# Fitting a helical minibinder to CbiX

A binder at this site on CbiX, a bacterial cobalamin biosynthesis protein, faces mixed chemistry. Loops expose nonpolar side chains beside polar backbone groups, while nearby helices carry oily patches edged with charge. How can one small protein cover the oily surfaces and still satisfy the polar groups it shields from water?

Target sequence: MKAILILAHGSREKETLETLHKVTDMTKVQLPEVLIETAYMEFCDINLEKGLDMLIEKGADDITVVPYFLFEGIHIREDIPGEIKEYLEKHPGIKVTLGNTLGADPRLADVLADRIREAL

Starting binder: NAHDQEIMPIVRFWAAVLKGLLAELEKSDTPDAKRLAGAIREILAIDEKIEAVYAAGGGEEGQKLLDRLMYEWNKKMTQFIAQVIVELPENRNQ

The two are predicted to dock like this:
């Protein structure tokens, strides 16, 4: 079964973390037939490994990790692929692919501008 | 390095977006406008450091600092985006 793991930065600030959860939950609402979990790079119990474990427990065997980042900094290039490789060594028969970052997306910039102008 | 050359256009795209939004926000005195402007100024301060370190180049120490600044910038930007998307529609909640 295919599944998605959204990977974001964690936060020690409860309000910031709740805001991140709400954004990723909006994706789940738009894709109700897709198994989606959210995991965090730091400060949260649901890290990358735990997020993958949760999806496998629900029957996933083909997982795409979707990074909630704007670009491939050192963590996307090195740390996350390394953790995925170690995970796959312990879970034969599972496929994990790292998806694309958000990038310089004009559609996202347009949404931000619209929302900010509404609040002026 | 070559990865940085691919990243800098993304950083510069968003810096330009933020500067434009900041200019609009500075025309407003609402609490939301002030809060958002403050968040943008914090991010643009990191942009300035990134540009300075990137222009200087400078070996292993320069690269470590650049990596740390880009990590912090990436984090603050994604949290800012989330804040705008979630909190501004929440102004419509009762």
């Amino acid at each position: 079964m295919k599944a998605i793991l959204i990977l974001a930065h964690g936060s020690r600030e409860k309000e910031t973390l709740e805001t991140l959860h709400k954004v990723t939950d909006m994706t789940k609402v738009q894709l109700p037939e897709v198994l989606i979990e959210t995991a965090y790079m730091e400060f949260c119990d649901i890290n990358l490994e735990k997020g993958l474990d949760m999806l496998i427990e629900k029957g996933a065997d083909d997982i795409t990790v979707v990074p909630y980042f704007l670009f491939e900094g050192i963590h996307i290039r090195e740390d996350i692929p390394g953790e995925i490789k170690e995970y796959l060594e312990k879970h034969p028969g599972i496929k994990v692919t790292l998806g694309n970052t958000l990038g310089a997306d004009p559609r996202l910039a347009d949404v931000l501008a619209d929302r900010i102008r509404e609040a002026l | 390095n070559a990865h940085d050359q691919e990243i800098m256009p993304i950083v510069r795209f968003w810096a330009a977006v933020l500067k434009g939004l900041l200019a609009e926000l500075e025309k407003s005195d609402t609490p939301d406008a002030k809060r958002l402007a403050g968040a943008i100024r914090e991010i643009l301060a990191i942009d300035e450091k990134i540009e300075a370190v990137y222009a200087a180049g400078g070996g292993e120490e320069g690269q470590k600092l650049l990596d740390r600044l880009m990590y912090e910038w990436n984090k603050k930007m994604t949290q800012f985006i989330a804040q705008v998307i979630v909190e501004l529609p929440e102004n419509r909640n009762q």

All structures here are computed, and the effects on binding are estimates that no experiment has tested.

The binder approaches with helices 1 and 3. Each mutant is compared with the working design, the best so far, and its edits carry forward only if it ranks higher.

## Helix 1 and the target's nonpolar patch

Problem: What happens when helix 1 takes I10→A and W14→F?

Solution: The pair is predicted to be tolerated. A10 gives up most of isoleucine's packing. F14 loses the hydrogen bond to target G103's backbone but still covers target L70 and L108. A new salt bridge from binder D32 to target R115 may offset some losses.

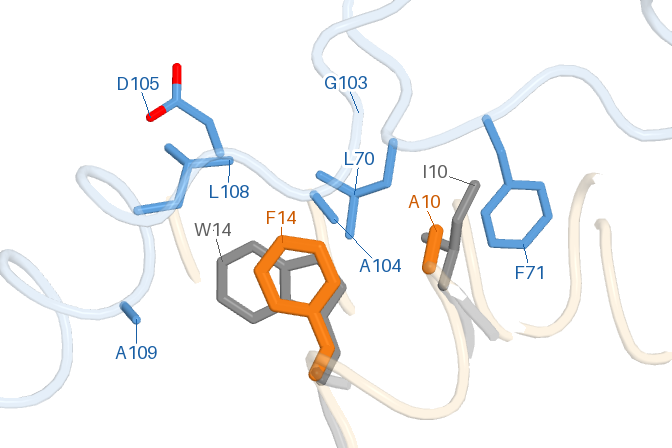
I10→A and W14→F near target L70, F71 and L108, with old side chains gray, new ones orange and target residues blue. These views use one predicted model apiece and draw its polar contacts as dashes; a bond that most other predictions lack is treated as absent in the text.

Problem: How about I10→F with the loop edit E90→R?

Solution: This mutant ranks far lower. F10 keeps isoleucine's partners, but binder V11 and F13 lose contacts, suggesting crowding. R90 also brings positive charge close to target R115. Either could be responsible.

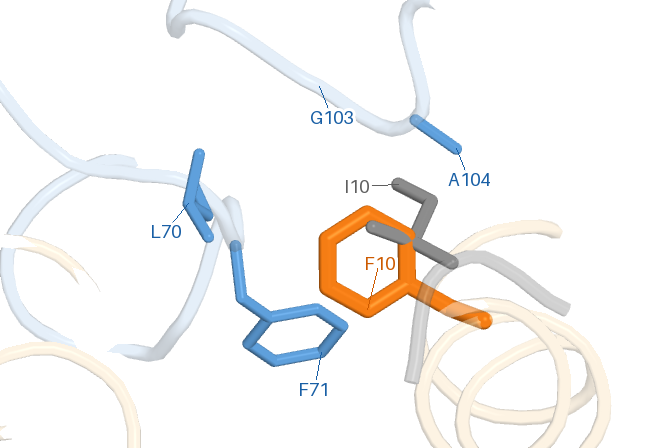
I10→F beside target L70, F71, G103 and A104.

Problem: What follows from W14→I and the loop edit L88→F?

Solution: They are predicted to weaken binding. I14 holds none of tryptophan's contacts, probably for lack of reach. F88 gains a backbone hydrogen bond to target R115 but leaves target I116.

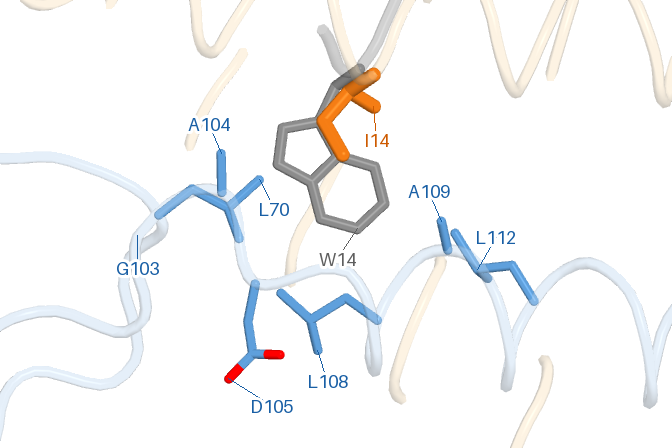
W14→I near target L70, G103, L108 and L112.

## Helix 3 and its neighbors

Problem: Suppose helix 1 takes V11→I and helix 3 takes N74→D?

Solution: The mutant ranks higher and becomes the working design. I11 still rests against target F71. D74 keeps asparagine's hydrogen bonds to the backbone of target L70 and F71, and adds packing against target H9 and L70. A carboxylate is a good acceptor for backbone NH groups, although either edit could supply the gain.

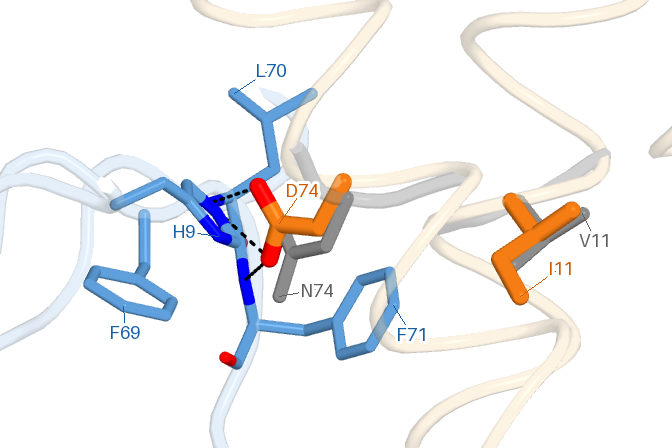
N74→D and V11→I with target H9, F69, L70 and F71.

Problem: What do I10→L and, in helix 3, I81→R do?

Solution: They are predicted to be very damaging, and no reliable binding arrangement emerges. Binder I81 normally lies against target L108 and L112, so burying a charge there is a plausible cause, though there are no new contacts to inspect.

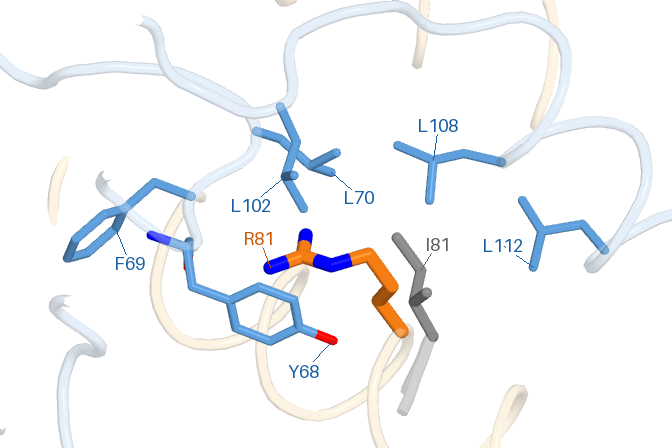
I81→R with target L70, L108 and L112.

Problem: Where do I11→T and D74→N leave the design?

Solution: It ranks lower. T11 still touches target F71, but with a more polar surface. N74 retains the backbone hydrogen bonds while losing aspartate's extra packing. Both positions change again, so their contributions stay entangled.

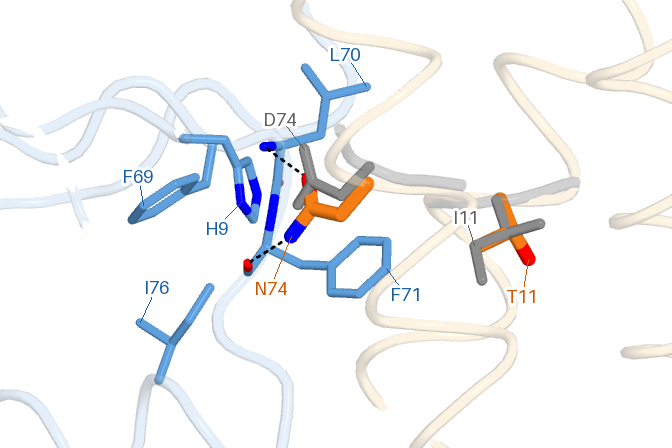
D74→N and I11→T near target H9, L70 and F71.

Problem: How does helix 3 respond to I81→F and V86→S?

Solution: Weaker binding is predicted. F81 adds target L70 to its partners, but S86 only grazes target T19 and K22, where valine sits snugly. That loss, or the ring's bulk, may outweigh the added contact.

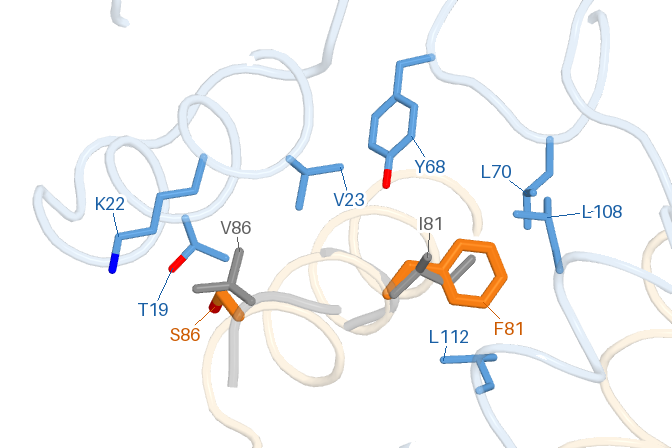
I81→F and V86→S with target T19, K22, L70 and L112.

Problem: What about I7→Q in helix 1 with D74→R?

Solution: The pair is predicted to be very harmful. The binder shifts, Q7 leaves target F71, and R74 loses both hydrogen bonds to the target backbone. Arginine's long, positive side chain is probably a poor substitute for a compact acceptor.

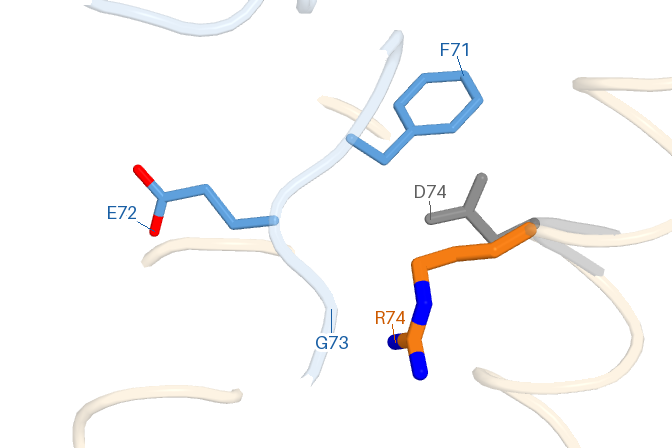
D74→R near target F71, E72 and G73, with the old binder laid onto the new pose.

Problem: What comes of A82→K and I85→A, late in helix 3?

Solution: The result ranks far lower. K82 extends beyond target L20 to V23 and Y68, taking charge into largely nonpolar surroundings, while A85 no longer reaches target M26. Both changes could be costly.

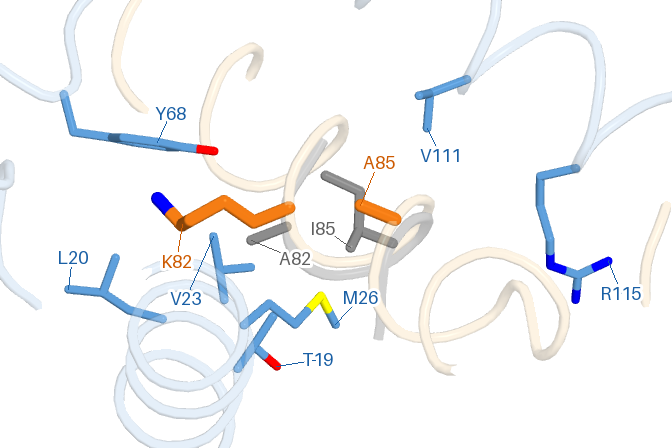
A82→K and I85→A among target L20, V23, M26 and Y68.

## Around the target's F71 loop

Problem: How does helix 1 fare with W14→F and G20→A?

Solution: The pair is predicted to be advantageous and joins the working design. F14 covers target L70, A104 and L108 without tryptophan's hydrogen bond. Binder D32 again pairs with target R115, while binder E24 loses its salt bridge to target R117. A20 makes no lasting target contact, but alanine may steady the helix. Since W14→F earlier gives no net gain alongside I10→A, the credit remains uncertain.

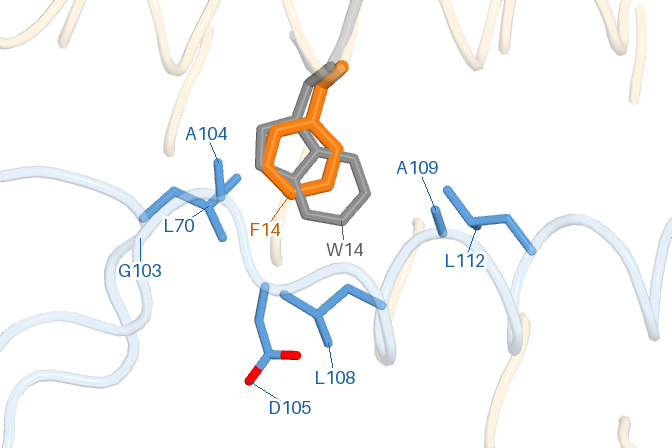
W14→F beside target L70, G103, A104 and L108.

Problem: What if F13→M in helix 1 accompanies D74→E?

Solution: This is predicted to weaken binding. M13 keeps target A104 but loses A109. E74 preserves aspartate's contacts, yet binder T78 and I81 lose some packing, perhaps because the longer side chain nudges helix 3.

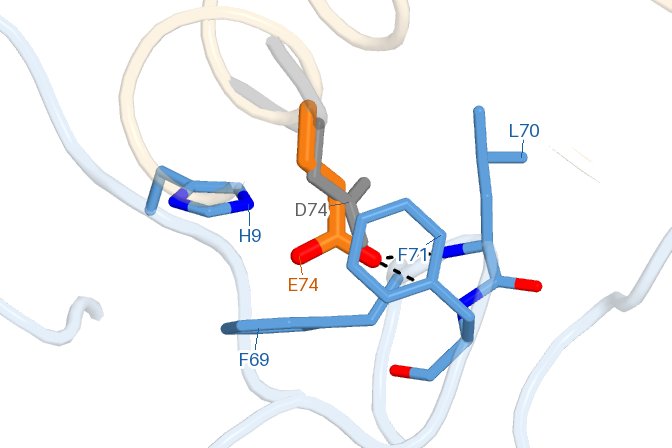
D74→E with target H9, F69, L70 and F71.

Problem: How do I10→K and L21→F, both in helix 1, compare?

Solution: They rank lower. F21 meets the same target residues as leucine: L112, A113 and I116. K10 loses target F71 and G103, suggesting that lysine suits this nonpolar patch poorly.

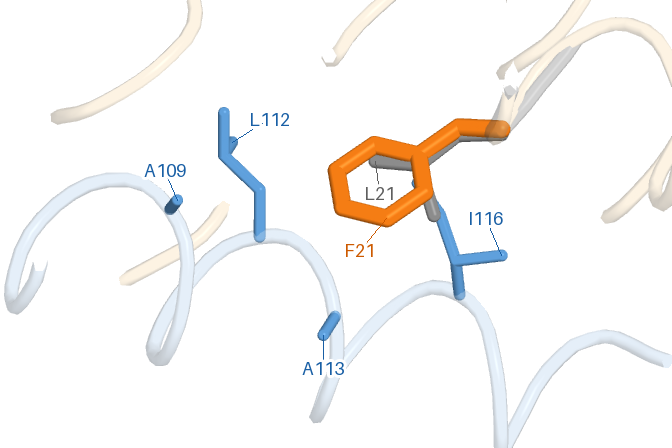
L21→F against target L112, A113 and I116.

Problem: What do you expect from I7→L and, in helix 3, M70→I?

Solution: They are predicted to be very damaging. L7 keeps target F71 and adds E72, whereas I70 only brushes the F71 ring that methionine lies against. Isoleucine's shorter, branched shape may matter, but the contacts hardly explain so large a drop.

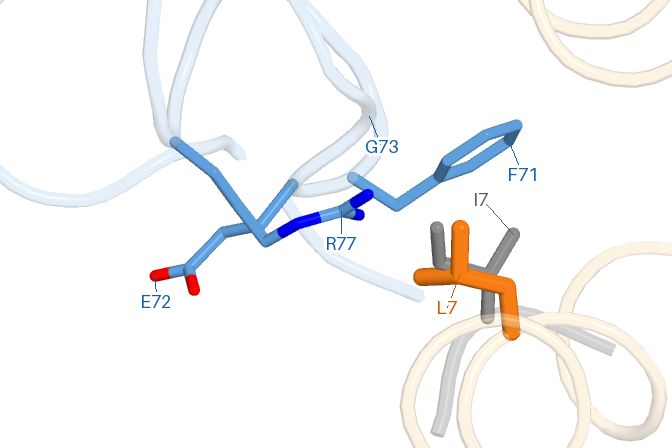
I7→L near target F71 and E72.

## The polar rim and flanking helices

Problem: What changes with H3→Y in helix 1 and D47→Y in helix 2?

Solution: Little, as the pair is predicted to be harmless. Y3 replaces packing against target R77 with a hydrogen bond to it, and position 47 has no stable target partner either way.

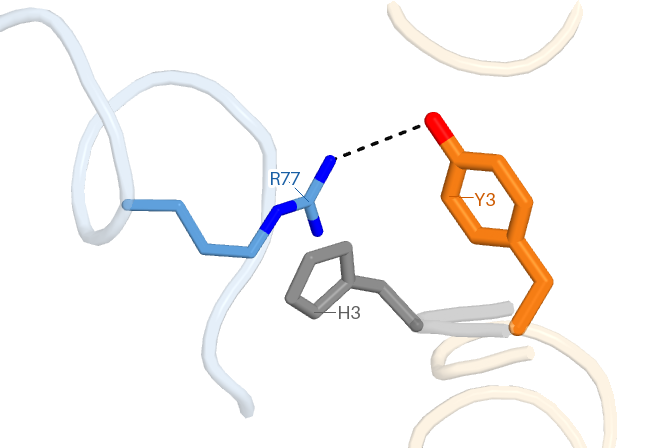
H3→Y beside target R77.

Problem: Suppose helix 3 takes Y71→V and E87→K?

Solution: The mutant ranks lower. V71 keeps target H75 but loses H9 and the hydrogen bond to target E42. K87 moves its salt bridge from target R115 to E118, and binder D32 also loses its bridge to R115. Either site could account for the decline.

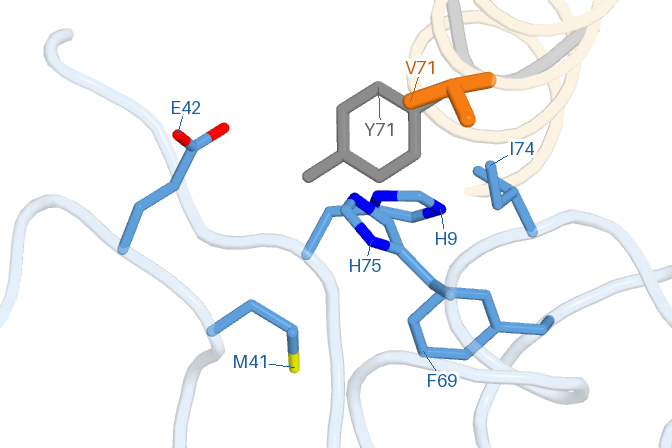
Y71→V among target H9, E42 and H75.

Problem: What is the effect of I10→Y with A82→V?

Solution: It is predicted to be harmful. V82 adds target T19, L20 and Y68 to alanine's contact with V23, but Y10 loses target G103 and A104. Binder T78 also leaves target F69 and L70, so the added bulk may disturb the fit.

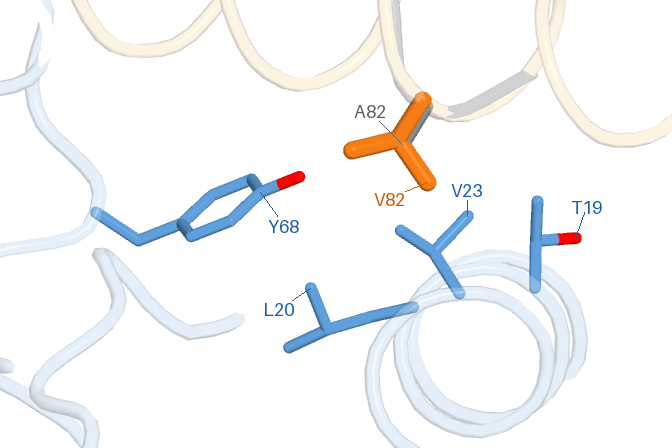
A82→V with target T19, L20, V23 and Y68.

Problem: How about L18→S in helix 1 and Q79→M in helix 3?

Solution: The ranking hardly moves. Binder L18 has little target contact to lose. M79 gives up a hydrogen bond to target G10's backbone but still lies against target T16 and L20, which may suffice.

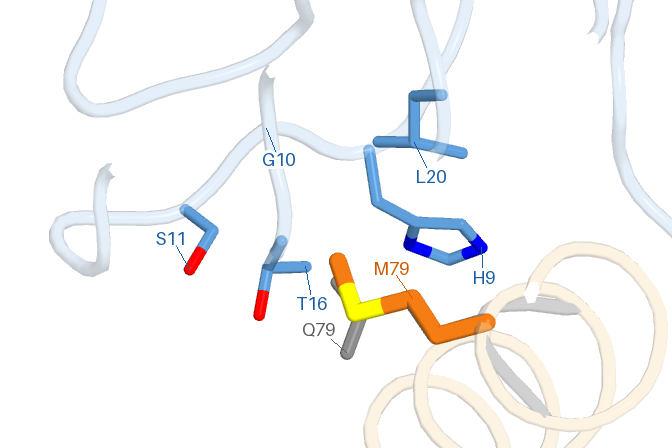
Q79→M near target G10, T16 and L20.

Problem: What follows from R35→H in helix 2 with Y71→R?

Solution: The edits are predicted to be tolerated. Like valine, R71 keeps only target H75. H35, however, removes a positive charge from beside target R115. That relief may compensate, or tyrosine's extra contacts may be dispensable.

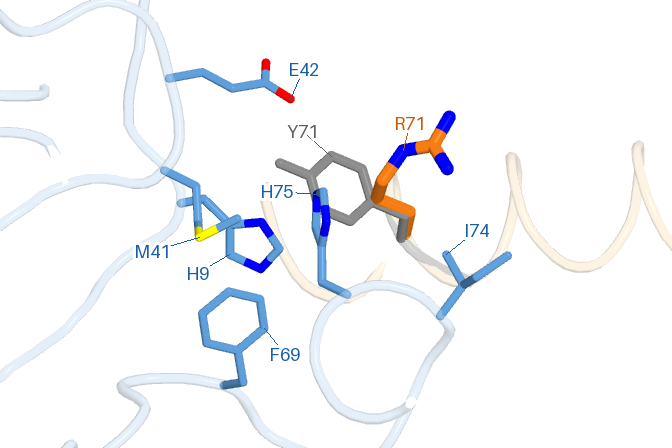
Y71→R near target H9, E42 and H75.

Problem: What do E24→I and L25→V do in helix 1?

Solution: The mutant ranks about level, so the working design stays. I24 still meets target L120 and V25 still meets target I116, suggesting some freedom of side chain here.

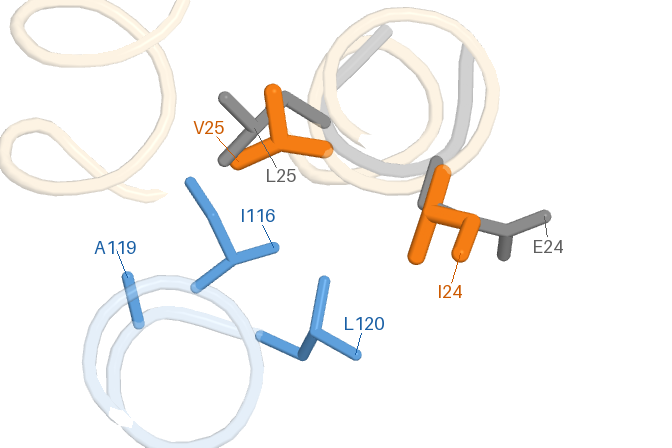
E24→I and L25→V with target I116, A119 and L120.

## What the CbiX surface asks of a binder

The best design carries V11→I, W14→F, G20→A and N74→D. It ranks far higher than the start, and its interface is predicted with confidence.

Final binder: NAHDQEIMPIIRFFAAVLKALLAELEKSDTPDAKRLAGAIREILAIDEKIEAVYAAGGGEEGQKLLDRLMYEWDKKMTQFIAQVIVELPENRNQ

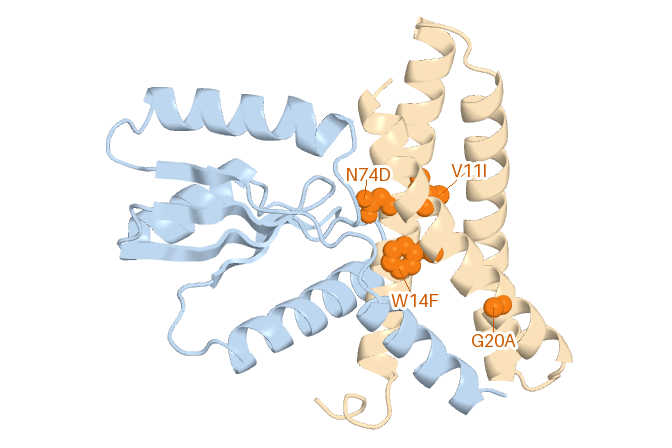
The whole final complex, with the target pale blue, the binder pale orange and side chains that differ from the start as orange spheres.

Because the edits come in pairs, preferences at single positions are inferences. The predictions favor a nonpolar collar of binder I7, I10, I11, M70 and W73 around target F71, with aspartate at binder position 74 bonding to that loop's backbone. They also favor an aromatic ring at binder position 14 over target L70 and L108, and alanine at 20. Binder L21, I81, I85 and V86 extend the nonpolar packing onto the target's helices.

The same predictions argue against charge at binder positions 10, 81 and 82, rings at 10, longer side chains at 74, shorter ones at 70 and 85, and added positive charge near target R115. Binder positions 3, 24, 25 and 79 appear more forgiving, whereas around target F71 even one nonpolar side chain may not stand in for another.